Side-chain replacements in a minibinder against a COQ10 START domain protein

A surface made largely of loops, rich in proline and leucine, poses a chemical problem: a binder must cover nonpolar side chains while accommodating the exposed backbone groups between them. Such a site was the target here, on the coenzyme Q-binding protein COQ10 START domain-containing protein from Herpotrichiellaceae. All structures and outcomes came from prediction rather than measurement and may not reflect real binding.

Target sequence: MPALSSIVIDAPPQDVWNVLIDFPGWPEWNTWFLSIRAHSTPLELGTLVTFTNAMSETAKPGTYTARITTWHPEKTEFAWKGGPLPEWLGWTLRGSHWFKLVAQDGGKKTLFDHGEDVEGLLSVLVPSSMVKDLVKQLDKFNGELKRRVEQGPTATPA

Starting binder: KSPLEVFLESSENFAYNFYLAAANDDDDDDSEDDVERRERRALIQYKLLIIIIRLSYRIEAAAAR

A model of the two together, with the target as the first chain:
Amino acid sequence: MPALSSIVIDAPPQDVWNVLIDFPGWPEWNTWFLSIRAHSTPLELGTLVTFTNAMSETAKPGTYTARITTWHPEKTEFAWKGGPLPEWLGWTLRGSHWFKLVAQDGGKKTLFDHGEDVEGLLSVLVPSSMVKDLVKQLDKFNGELKRRVEQGPTATPA
Amino acid sequence: KSPLEVFLESSENFAYNFYLAAANDDDDDDSEDDVERRERRALIQYKLLIIIIRLSYRIEAAAAR
């Protein structure tokens, strides 16, 4: 069962997209991904992404590498796949994480569709509480993205 | 720490978090026997996942040499 979260952001999709694809800027506004780095630029299908995140403020962060498996900048959509196992074992257990922006209100607003699904033979073992925890992280991320896009960079710039 | 050591440690932490989620899964069952069964199942799953993780990263380490 996938973890899903959506939010309406009061900005055009391109403004939201520019924040989302700026991986070096993510630690400035989100609290889920402590760091994120693409192995090469520009972003494209097959790009490796290494990120560090934590399930909660008390959980130990982990560092993982995923591969971009969907890259449609013209549709403001991308996704990656990866997880705790090496890629050659991903068929047993991996996460599929997607970001999609849908224009609303004549392009003045954005519906942000954010989700993650666990794939592989071992995915049948994923407890429902883990899915609930993922939804909480997605909700938090979505709210933080909304604030960043609508309010801009921090009030105390360097 | 090497990059493989960081990934191994992260994957082991994932497995532990997986165990915690499974052991504490929201279940309306109040019986002490059912709580014990859930925790035992979660522990077995954790031990299996740890074995898979450790073996896979030993293979990765060997391939890197």

The 65-residue binder met the target mainly through two helices. Each step modified the best design so far, called the working design, and was compared with it. All replacements were in the binder; residues of the target are marked as such.

Step 1. Ser10Asn/Phe14Arg altered two positions in the first helix. Ser10 had rested against target Gly62, Thr63 and Tyr64, hydrogen bonding with the latter two, and Phe14 against target Pro84 and Leu93. Following these replacements, the complex showed greatly impaired predicted binding. No reliable pose emerged. A charge in a nonpolar patch or crowding at position 10 could each have been responsible.

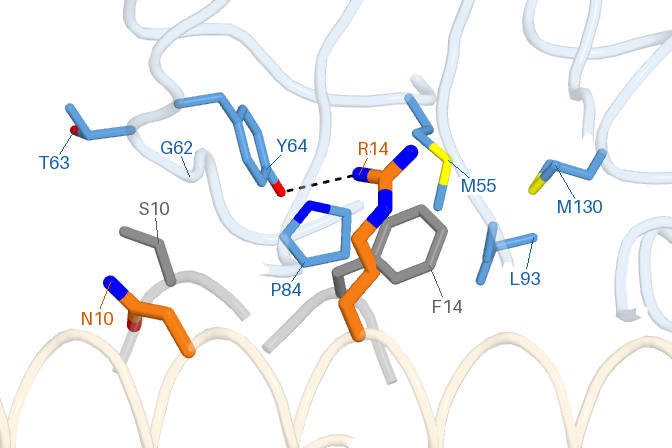
Ser10Asn/Phe14Arg near target Thr63, Tyr64, Pro84 and Leu93, with old side chains gray, new ones orange and target residues blue. Dashes in these pictures mark polar contacts in a single prediction; only those that persist from model to model count as bonds in the text.

Step 2. Ala21Gln/Ser56Val changed both helices. The backbone of Ala21 had hydrogen bonded to target Ser129, and Ser56 had touched target Pro86. The computed effect was unfavorable for binding. The variant could not be placed with confidence; either larger side chain may have obstructed a close approach.

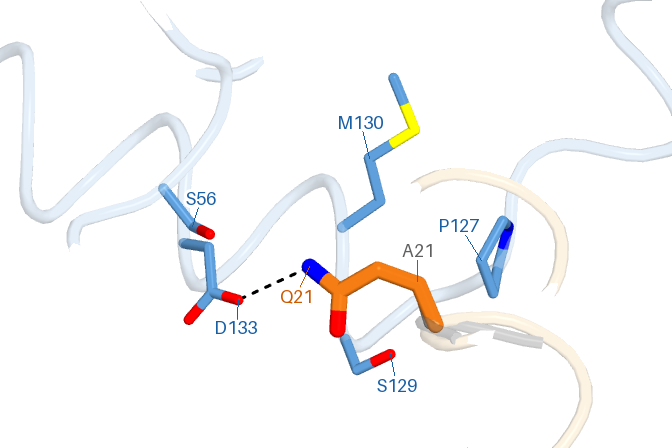
Ala21Gln near target Pro127, Ser129 and Met130.

Step 3. Val6Ile/Leu49Asn involved Val6, which lay against target Thr63, and Leu49, which had no persistent target contact. When introduced into this binder, the pair severely impaired predicted binding. No dependable complex was obtained. Asparagine favors helices less than leucine and may have weakened the binder's fold, although an effect of the larger isoleucine was not excluded.

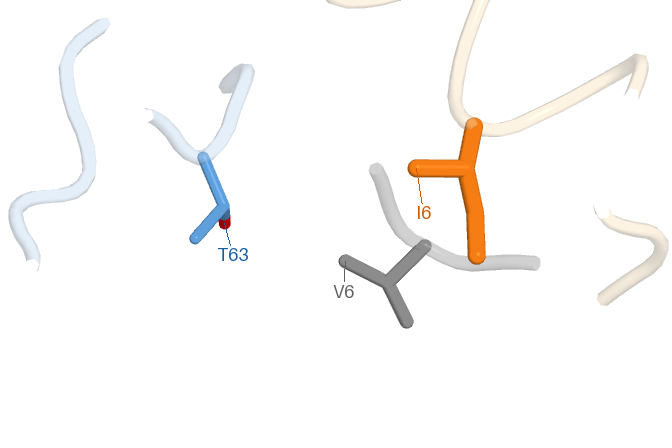
Val6Ile beside target Thr63.

Step 4. Ala22Tyr enlarged a residue that touched target Pro127. In modelled binding, the advantage went to the working design. Tyrosine still met that proline, but binder Phe14 lost contact with target Leu93, suggesting that the bulky ring had shifted the first helix.

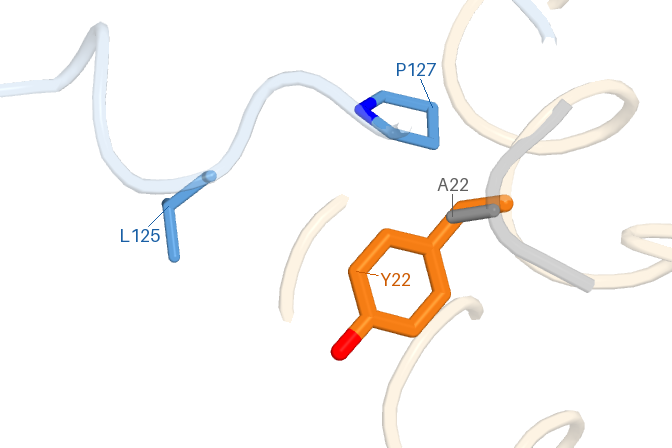
Ala22Tyr with target Leu125 and Pro127.

Step 5. Ser11Asn replaced a serine that sat against target Pro84 and hydrogen bonded to its backbone. With this replacement, the predicted interaction was badly undermined. The pose became uncertain, probably because the space beside the proline was too tight for an amide side chain.

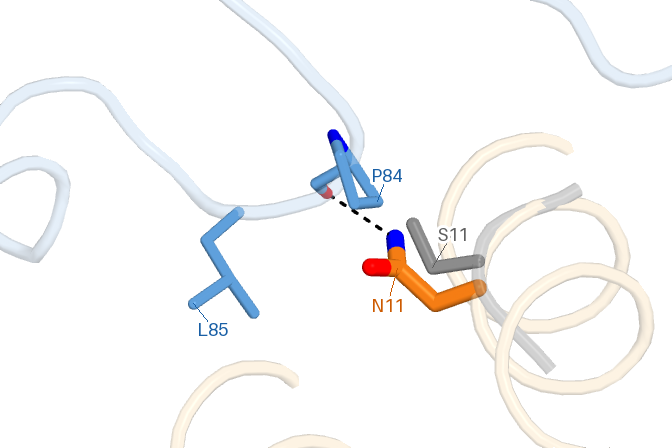
Ser11Asn with target Pro84 and Leu85.

Step 6. Phe14Leu exchanged the ring lying on target Pro84 and Leu93 for a smaller aliphatic group. The variant was predicted to associate far less readily than the working design. It had no credible pose. Nonpolar character alone therefore seemed insufficient, and the reach or flat face of phenylalanine probably mattered.

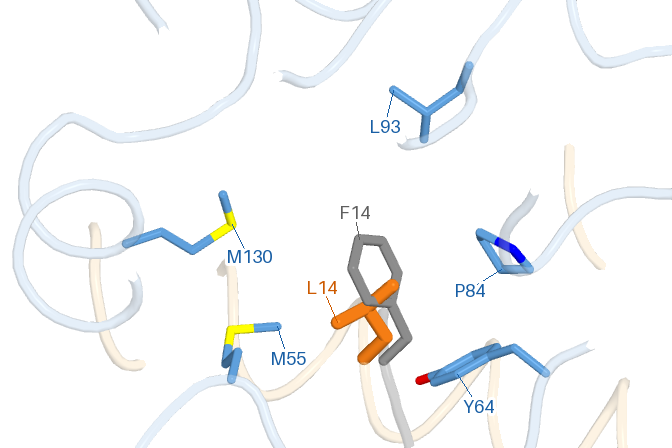
Phe14Leu among target Met55, Pro84, Leu93 and Met130.

Step 7. Ser11Trp/Ala22Ile enlarged the residues facing target Pro84 and Pro127, respectively. Following this change, computed binding was greatly impaired. No binding arrangement could be assigned. Crowding was a plausible cause, since larger residues had already fared poorly at each position separately.

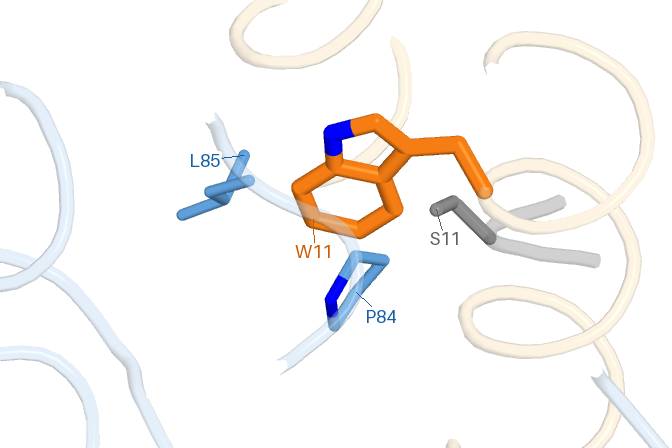
Ser11Trp with target Pro84 and Leu85.

Step 8. Asp25Ala/Ala63Arg changed a loop residue and one near the end of the second helix. Asp25 had touched target Pro127 and hydrogen bonded to target Ser128 and Ser129, whereas Ala63 had no lasting contact. The predicted effect was favorable for binding, and the variant became the working design. Ala25 made no regular contact, Arg63 grazed target Trp88, and binder Ser56 also reached that tryptophan, while binder Ser10 lost its hydrogen bond to target Tyr64. Better coverage of the tryptophan may have helped, but neither replacement could be credited alone.

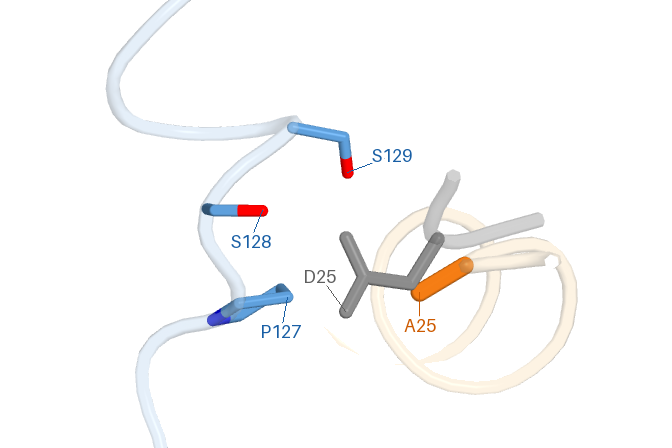
Asp25Ala with target Pro127, Ser128 and Ser129.

Step 9. Phe14Leu/Tyr57Asp removed two aromatic rings. Phe14 by then touched target Met55, Pro84 and Met130; Tyr57 lay on target Pro86 and hydrogen bonded to the backbone of target Pro84. Introduced together, the replacements sharply impaired predicted binding. No trustworthy pose remained. Phe14Leu had been damaging by itself, so the cost of aspartate could not be judged.

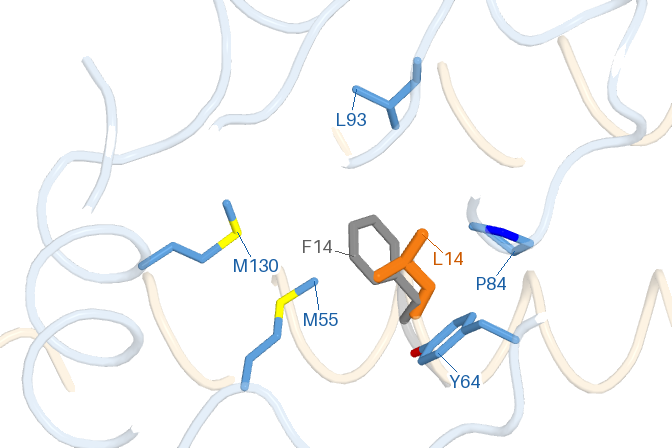
Phe14Leu near target Met55, Pro84 and Met130.

Step 10. Tyr57Leu/Arg63Glu replaced the tyrosine bridging target Pro84 and Pro86 and reversed the charge at the edge of target Trp88. In computed binding, the working design held a large advantage. The variant's placement was unresolved. Leucine could not supply the tyrosine's hydroxyl or ring, a likely cost, though glutamate may also have contributed.

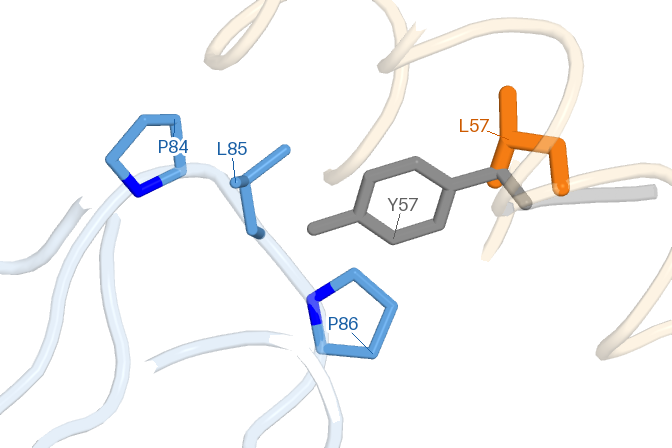
Tyr57Leu with target Pro84, Leu85 and Pro86.

Step 11. Lys1Met/Gln45Thr involved the terminal lysine, which had no stable contact, and Gln45, which touched target Leu125. The predicted interaction was essentially undisturbed, and the working design was retained. Met1 stayed clear of the target, Thr45 kept the leucine contact, and binder Ala22 settled against target Pro127. Exchanging one polar residue for another beside a leucine apparently offered little.

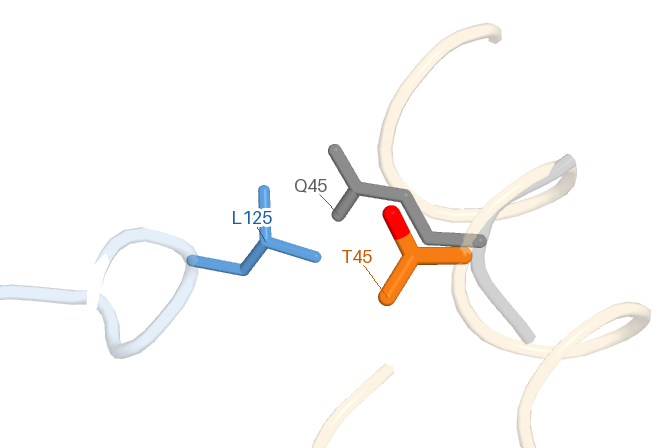
Gln45Thr beside target Leu125.

Step 12. Gln45Ile placed a hydrocarbon side chain where glutamine had met target Leu125. This variant was expected to associate more readily than the working design and was carried forward. Ile45 lay against the same leucine, and binder Asn13 gained a hydrogen bond to the backbone of target Lys60. Isoleucine is branched like threonine but has no hydroxyl, so a better nonpolar match was the likely reason.

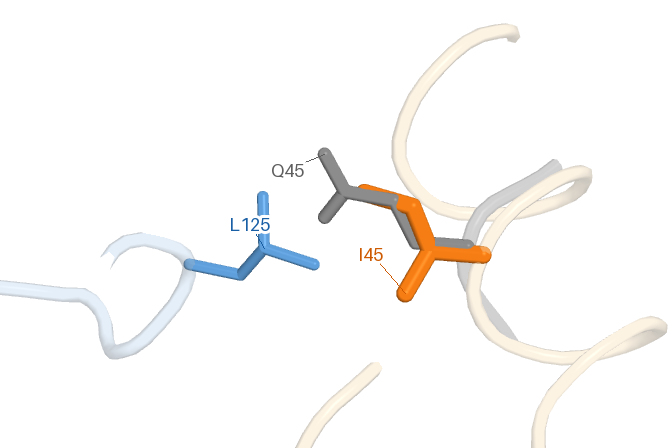
Gln45Ile beside target Leu125.

Step 13. Ser11Ala removed the hydroxyl that had hydrogen bonded to the backbone of target Pro84. Following the replacement, the complex showed improved predicted binding, and Ala11 was kept. The methyl group still touched the proline. Taken with the asparagine and tryptophan variants, this suggested that small size mattered more than the hydrogen bond; alanine may also have stabilized the helix.

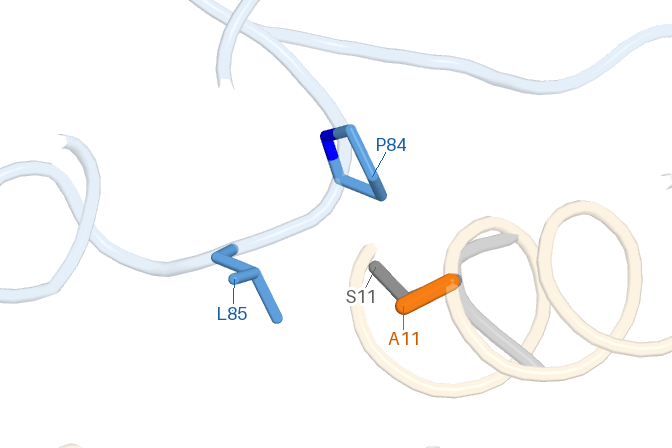
Ser11Ala with target Pro84 and Leu85.

Step 14. Ile52Trp enlarged a residue that only brushed target Leu89. The modelled effect was unfavorable for binding. Trp52 reached target Leu85, Leu89 and Thr92, hydrogen bonding to the last, and binder Arg63 moved onto target Trp88. However, binder Asn13 lost its bond to target Lys60, and binder Ser56 left target Trp88. The indole may have gained its contacts by displacing the rest of the interface.

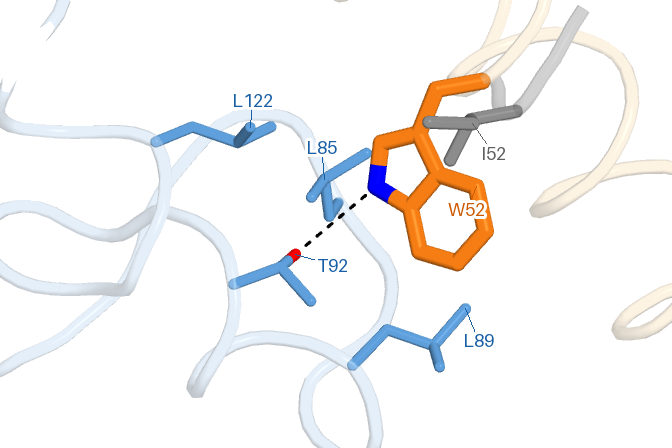
Ile52Trp among target Leu85, Leu89, Thr92 and Leu122.

Step 15. Asn13Ser/Ala22Gly shortened two side chains. Asn13 had touched target Lys60 and bonded to its backbone, while Ala22 only skimmed target Pro127. When introduced, the pair had no appreciable effect on predicted binding, and it was not adopted. Ser13 and Gly22 made only faint contact with those partners, suggesting that the asparagine's hydrogen bond was dispensable.

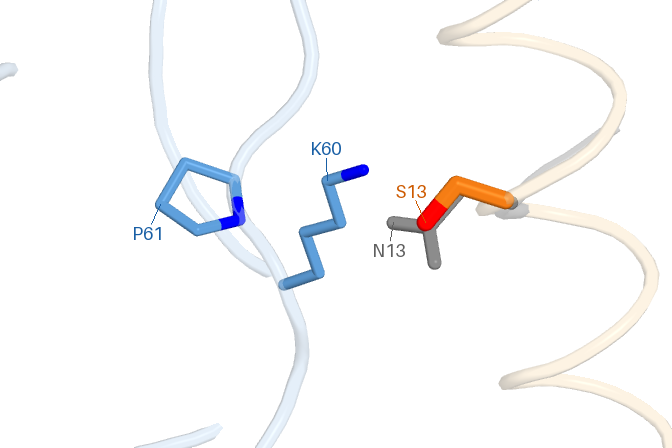
Asn13Ser with target Lys60 and Pro61.

Step 16. Ala23Val/Ala25Asp changed two alanines without consistent target contacts, restoring the original residue at position 25. In predicted binding, the advantage went to the variant, which became the working design. Val23 remained off the target, while Asp25 touched target Pro127 and Ser128 and hydrogen bonded to the backbones of target Ser128 and Ser129. A carboxylate suits exposed backbone amides at the start of a helix, which could explain the gain. Its share was not isolated, however, and step 8 had given a gain while removing it.

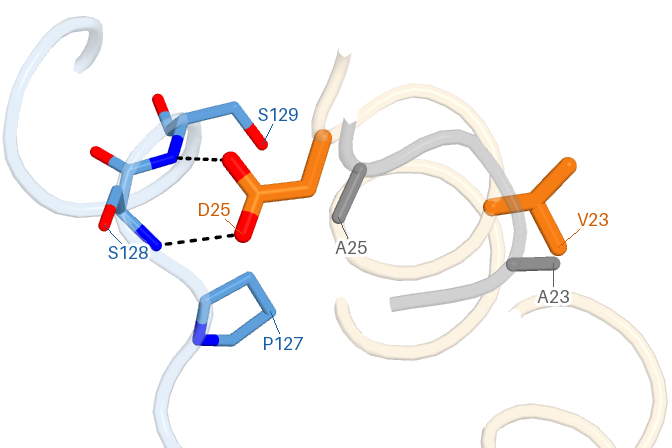
Ala23Val/Ala25Asp near target Pro127, Ser128 and Ser129.

Step 17. Phe14Asn/Tyr57Leu replaced the ring enclosed by target Met55, Pro84, Leu93 and Met130, together with the tyrosine spanning target Pro84 and Pro86. Owing to these replacements, the computed interaction was severely undermined. No convincing pose was found, consistent with every earlier loss of either ring, although their contributions were not separated.

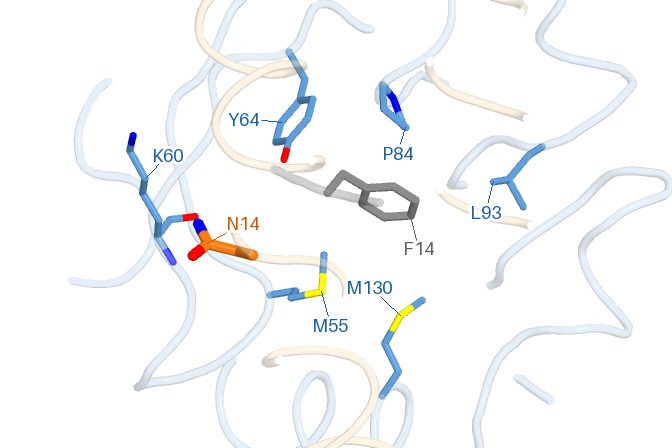
Phe14Asn, with the variant laid onto the earlier design's pose, near target Met55, Pro84, Leu93 and Met130.

The best design overall was that of step 16, which carried Ser11Ala/Ala23Val/Gln45Ile/Ala63Arg relative to the start. Its predicted binding was far better than that of the starting binder, and its interface was modelled with confidence.

Final binder: KSPLEVFLESAENFAYNFYLAAVNDDDDDDSEDDVERRERRALIIYKLLIIIIRLSYRIEAARAR

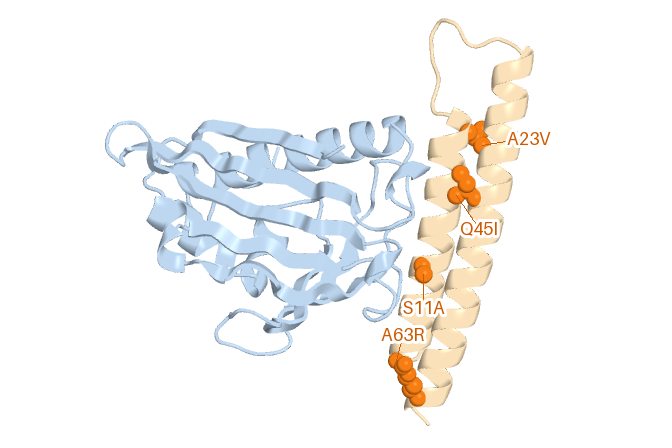
The whole final complex, with the target pale blue, the binder pale orange and side chains that differ from the start shown as orange spheres.

The predictions favored a closely fitting, largely nonpolar face on the binder. Phenylalanine at position 14, against target Met55, Pro84, Leu93 and Met130, had the clearest support, as even leucine was a poor substitute. Position 11 called for a very small residue beside target Pro84, preferably alanine, and position 45 for a nonpolar one such as isoleucine against target Leu125. Tyr57 on target Pro84 and Pro86 and Asp25 at target Ser128 and Ser129 appeared worth keeping, though both were changed only in pairs. Binder Phe18, on target Leu125 to Pro127 and Met130, and binder Ile59 and Glu60, at target Trp88, also formed part of the interface but were never varied.

The predictions disfavored bulk at positions 11, 22 and 52 and, less certainly, at 10, 21 and 56. On this surface they favored keeping the aromatic anchors and matching the size and polarity of their neighbors over adding contacts or hydrogen bonds for their own sake.